User: What surface of this ASCH domain-containing protein does the nanobody cover?

Target: MKYKVGDVVLVETFAGPKVHVRLKKRILKPKNGWGADGWDAQLIYKKEVDTLRKNGVPYKKDTKPVVFVFDWHIIKRKR

Starting nanobody: QVQLQESGGGLVQPGGSLRLSCAASGRDFSIYDMGWFRQAPGKGREFVASISGGGSSTDYTDSVKGRFTISRDNAKNTMYLQMNNLKPEDTATYYCARWLTYNGKFILNSKIHWGQGTQVTVSS

Backbone model:
Amino acid sequence: MKYKVGDVVLVETFAGPKVHVRLKKRILKPKNGWGADGWDAQLIYKKEVDTLRKNGVPYKKDTKPVVFVFDWHIIKRKR
Amino acid sequence: QVQLQESGGGLVQPGGSLRLSCAASGRDFSIYDMGWFRQAPGKGREFVASISGGGSSTDYTDSVKGRFTISRDNAKNTMYLQMNNLKPEDTATYYCARWLTYNGKFILNSKIHWGQGTQVTVSS
Repeated sequence: MKYKVGDVVLVETFAGPKVHVRLKKRILKPKNGWGADGWDAQLIYKKEVDTLRKNGVPYKKDTKPVVFVFDWHIIKRKR
Repeated sequence: QVQLQESGGGLVQPGGSLRLSCAASGRDFSIYDMGWFRQAPGKGREFVASISGGGSSTDYTDSVKGRFTISRDNAKNTMYLQMNNLKPEDTATYYCARWLTYNGKFILNSKIHWGQGTQVTVSS
């Protein structure tokens, strides 16, 4: 995987549309904890945020949420 | 299988109060962030309030700040929404939900678990 901070990537959602996020912070699996490699990432397209919010994601109205994305949910970099 | 059951809804006059409860079955209640959402007819489901698994962090949509208080009792596997100074625009079906986070952020490709909903009607 060759993603970096600032990249816009297409990611999977649970039983919903694929959406784009901007990668904000690399998160590595804790040495002695649960988890896996991933990213703090921000939803960036209002239409996608609105669609996810309509389906009940846990975000306040009119915010650009920062979420966590595991590496294996990243589909591809936006061209 | 349904794991969340809301109760406490009803009909109330403007200015009145209600307390909603969300009882969860299953184990590990305290690892889940939880929240309340509401849906009025013809509208999408709207975030109302959230509380972290340990209960130390809360958030509210602006229209309910100062009037609604979210809390949880992890020993009873129950989350609450105290609703004071109710207004007609608070009329909706209220749903409880739970989800997992990683370092305080919703895991985007994870399932949100929903309750069945309880009706709150504020009418003069």

Model: It covers the target's V66–F70 strand and nearby loops around T13, W34 and P58, mostly through CDR3. Numbering is sequential, not an antibody scheme. Structures and binding changes here are all computed, not measured. Edited residues belong to the binder, their contacts to the target, and each round builds on the baseline, the best design so far.

User: In CDR3, Y102 touches I27, W34, G35 and F68; F106 touches P58 and Y59, with a backbone hydrogen bond to F68. Would Y102H with F106L lose grip?

Model: Yes, its predicted grip loosens sharply. No reliable pose emerges, and either edit could be responsible.

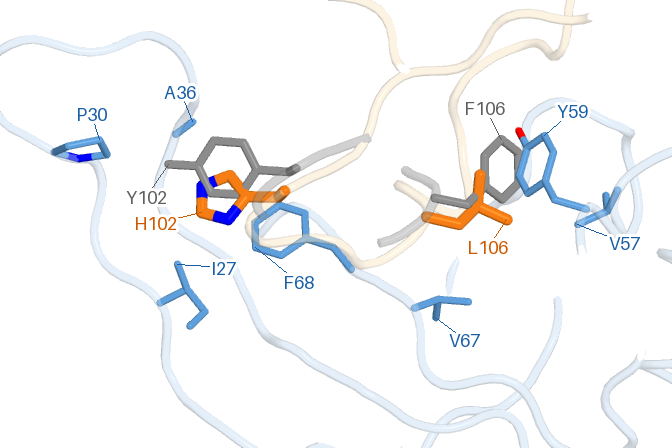
Y102H and F106L near target I27, Y59 and F68, with old side chains gray, new ones orange and target residues blue. Dashes in these pictures mark polar contacts in a single prediction; the description keeps to bonds found in a majority of the models.

User: K105 salt-bridges D40 and touches V66 and V67; I107 touches F70. Does K105R with I107Y hurt binding?

Model: Yes, badly, in the prediction, and the pose is uncertain. Arginine keeps the charge, so added bulk at either position may be the trouble.

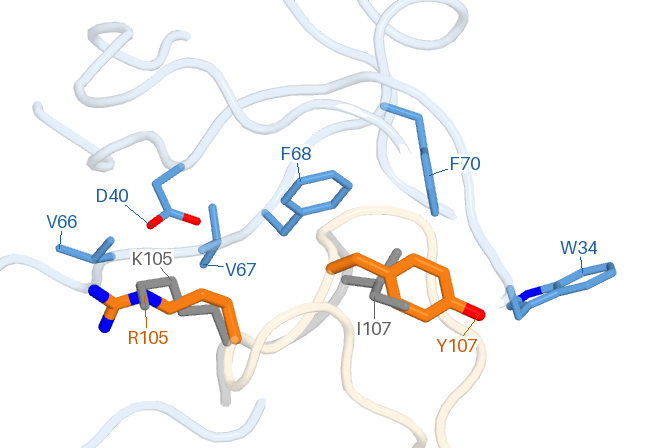
K105R and I107Y near target D40 and F70.

User: CDR2's D59 salt-bridges K60, and Y102 touches the W34 loop. Explain what D59W with Y102G does.

Model: It greatly impairs predicted binding, leaving no dependable pose. Tryptophan cannot form that bridge and glycine has no side chain; either could matter.

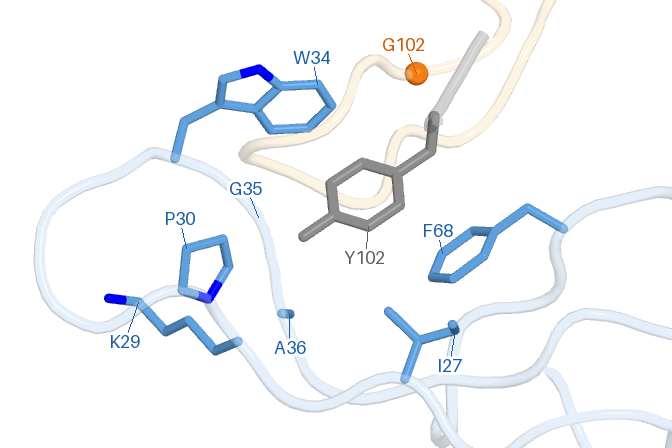
Y102G, overlaid on the earlier pose, near target W34 and F68.

User: L108 touches T13, V67 and V69 and bonds to F68's backbone. What happens with L108W plus Y102H, again replacing that tyrosine?

Model: Predicted binding gets much weaker, with no trustworthy pose. Tryptophan may crowd the strand, though Y102H could also be responsible.

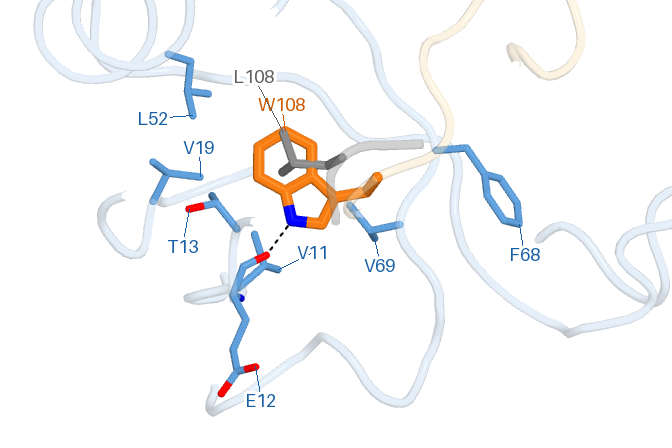
L108W near target T13 and V69.

User: T101 has no steady contact, while Y102 reaches I27, W34, G35 and F68. Would T101S with Y102V lose grip?

Model: No, its predicted grip tightens, and this becomes the baseline. S101 makes no steady contact either, while V102 meets P30 and F68. A compact hydrophobic group may suit those rings, though neither edit is isolated.

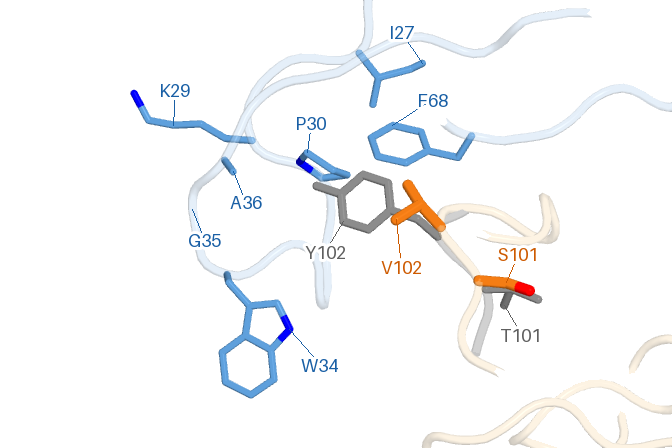
T101S and Y102V near target P30, W34 and F68.

User: L108 lies against the strand; N109 touches E12 and T13 and hydrogen-bonds to H73 and F14's backbone. Does L108Y with N109F hurt?

Model: Yes, predicted binding suffers heavily, and the pose is unresolved. Two rings may not fit, and phenylalanine cannot make asparagine's side-chain hydrogen bonds.

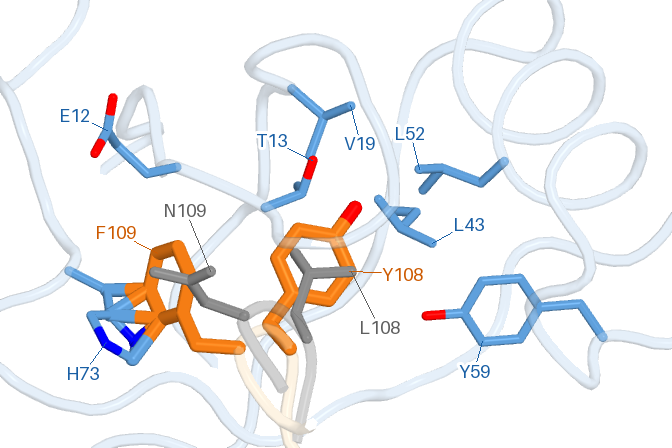
L108Y and N109F near target E12, T13 and H73.

User: F106 now touches V57 and P58, and I112 touches V57. Explain what F106V with I112T does.

Model: It enhances predicted binding, and both edits carry forward. V106 meets P58 and V67 and keeps the backbone bond to F68; T112 meets P58. Binder framework W114 gains a hydrogen bond to G56's backbone, while binder F37 loses V57 and binder F47 loses P58 and Y59. Smaller side chains may let this target loop settle differently.

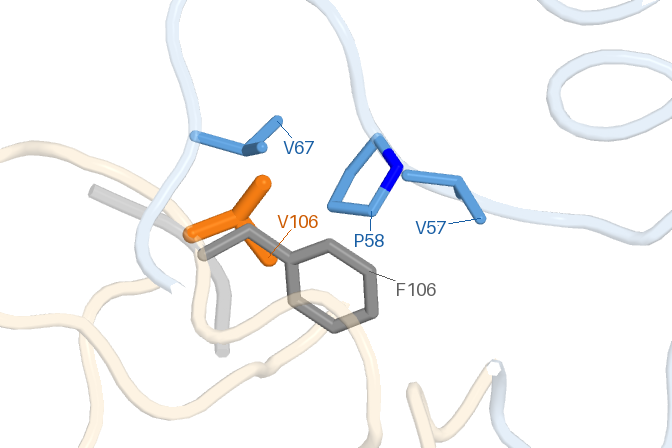
F106V near target V57, P58 and V67.

User: W99 rests on P58, and N109 hydrogen-bonds to F14 and H73. What happens with W99Y and N109K?

Model: Predicted binding improves, giving a new baseline. Y99 stays on P58, which binder W114 now touches too. K109 still meets E12, T13 and H73, trading the hydrogen bonds for a salt bridge with E12. That charge pairing plausibly helps, though the two edits share the result.

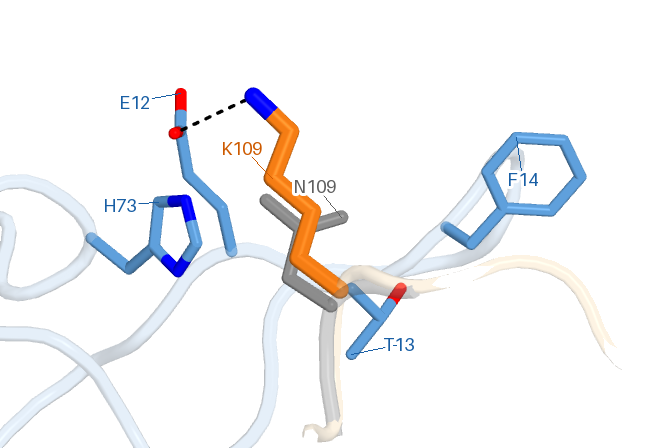
N109K near target E12 and H73.

User: K111 lies against F14, and T112 against P58. Would K111V with T112I lose grip?

Model: Yes, its modelled grip is far looser. V111 has no steady contact, and I112 meets F14 instead of P58. Valine may be too short to reach F14 as lysine does, and this stretch of CDR3 may shift.

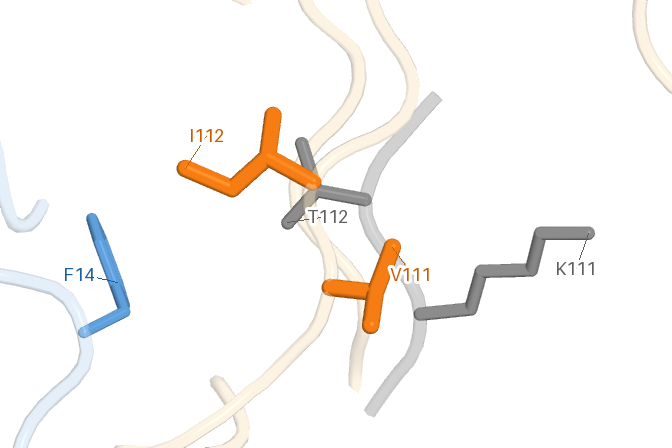
K111V and T112I near target F14, with the old binder overlaid on the new pose.

User: S101 grazes N32, and T112 touches P58. Does S101N with T112G hurt?

Model: Yes, predicted binding drops steeply, with no clear pose. Glycine may forfeit the P58 contact and loosen the loop, or asparagine may fit poorly.

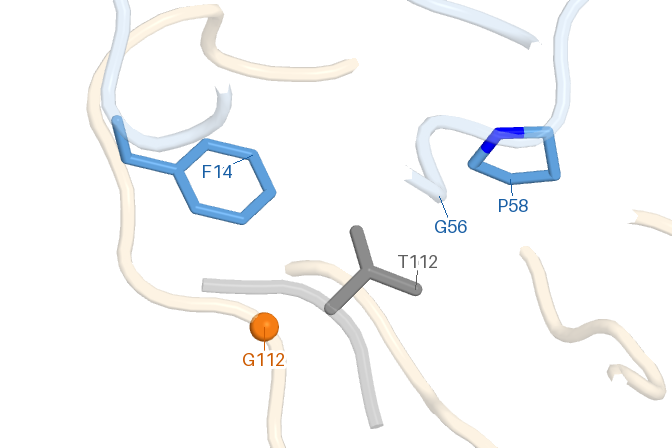
T112G near target F14, G56 and P58.

User: Y99 touches P58, and S101 skims N32. Explain what Y99F with S101R does.

Model: It severely impairs predicted binding. F99 keeps P58, R101 finds no steady partner, and binder V106 loses V67. These small shifts don't explain so large a drop.

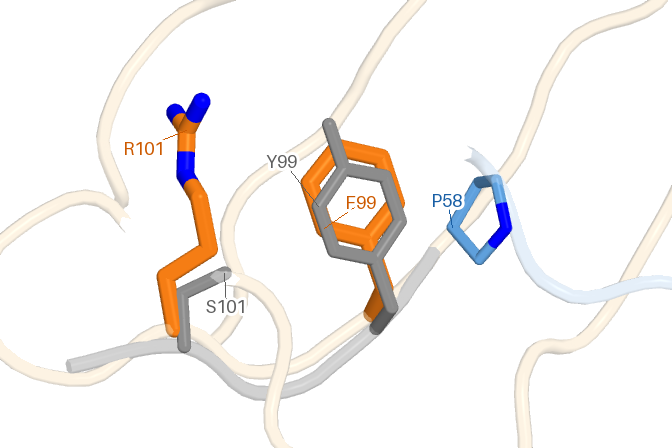
Y99F and S101R near target P58.

User: G104 only brushes K60. What happens with G104E plus Y99F, at the P58 contact?

Model: Predicted binding weakens greatly, without a credible pose. Glutamate might seem to suit K60, but the loop may need glycine's flexibility, or tyrosine's hydroxyl may matter.

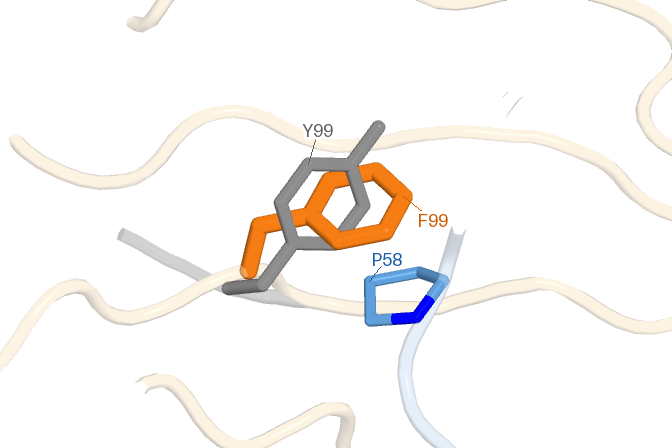
Y99F, overlaid on the earlier pose, near target P58.

User: S101 sits by N32, and L108 against T13, V67 and V69. Would S101K with L108M lose grip?

Model: Yes, the expected loss is large and the pose doubtful. Methionine is hydrophobic but lacks leucine's branching; alternatively, position 101 may need to stay small.

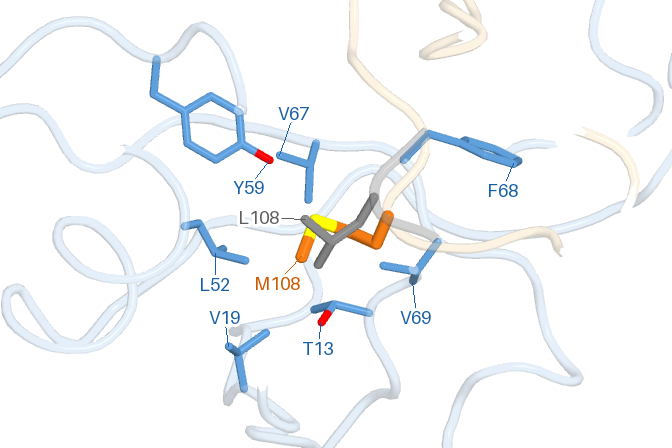
L108M near target T13, V67 and V69.

User: L100 touches W34, and I107 touches F68 and F70. Does L100T with I107L hurt?

Model: Yes, it is predicted to hurt considerably, with no settled pose. Threonine offers W34 less hydrophobic surface, and leucine favors strand geometry less than isoleucine; either might contribute.

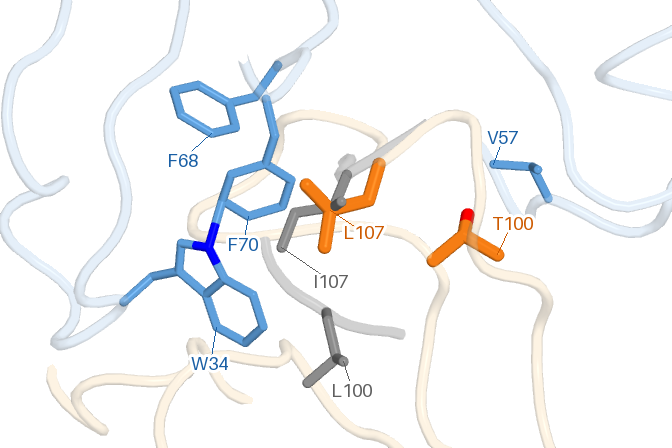
L100T and I107L near target W34, F68 and F70.

User: Y99 rests on P58, and S110 grazes F14. Explain what Y99R with S110V does.

Model: It strongly impairs computed binding, and no firm pose appears. Arginine may replace a ring against proline poorly, though valine's effect is unknown.

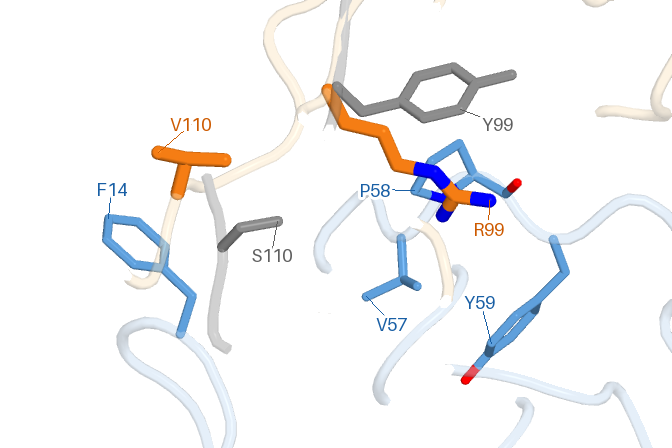
Y99R and S110V, overlaid on the earlier pose, near target F14 and P58.

User: Y99 meets P58, and L108 meets T13, V67 and V69. What happens with Y99G and L108F?

Model: Predicted binding gets far weaker, with the pose undetermined. Glycine removes the ring beside P58, while phenylalanine may fit leucine's site badly.

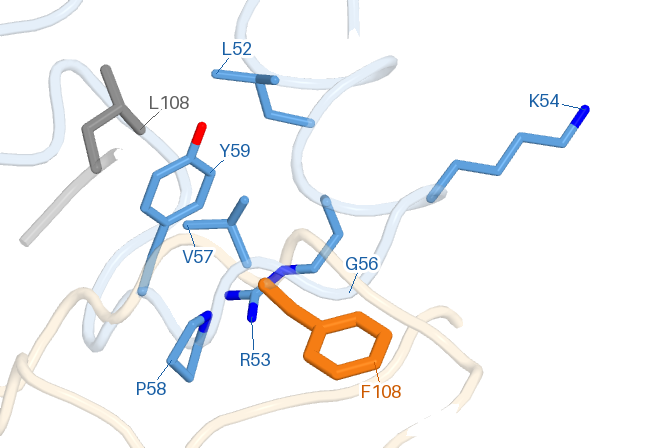
L108F, overlaid on the earlier pose, near target L52, V57 and Y59.

User: Which design is best overall?

Model: The one carrying W99Y, T101S, Y102V, F106V, N109K and I112T. It is predicted to bind far better than the start, with a confidently modelled interface.

Final nanobody: QVQLQESGGGLVQPGGSLRLSCAASGRDFSIYDMGWFRQAPGKGREFVASISGGGSSTDYTDSVKGRFTISRDNAKNTMYLQMNNLKPEDTATYYCARYLSVNGKVILKSKTHWGQGTQVTVSS

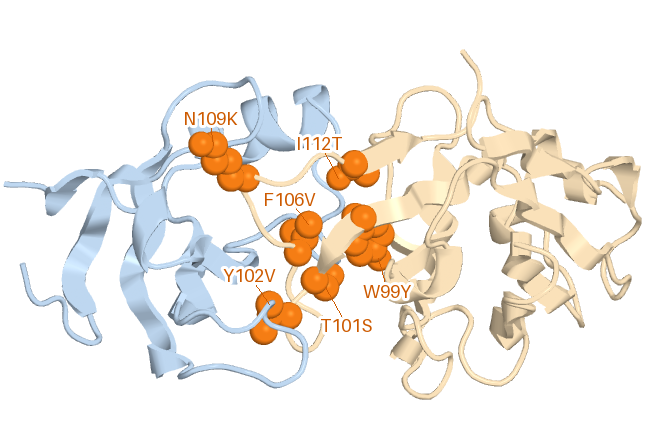
The final complex, target pale blue and binder pale orange, with side chains that differ from the start as orange spheres.

User: What does this target want from a binder?

Model: The predictions favor a CDR3 that pairs with the target's strand, binder V106 and L108 bonding to F68's backbone. Hydrophobic side chains surround that pairing: binder L100 on W34, V102 on P30 and F68, and I107 on F68 and F70. Target P58 is covered by binder F37, Y99, V106, T112 and W114, and target F14 by binder K111. Opposite charges complete the interface, with binder K105, K109 and D59 facing target D40, E12 and K60.

They disfavor variants that replace binder L108, enlarge S101, alter I107, swap Y99 for phenylalanine, arginine or glycine, or put glycine at 102 or 112. Every edit comes paired with another, so these preferences remain inferences.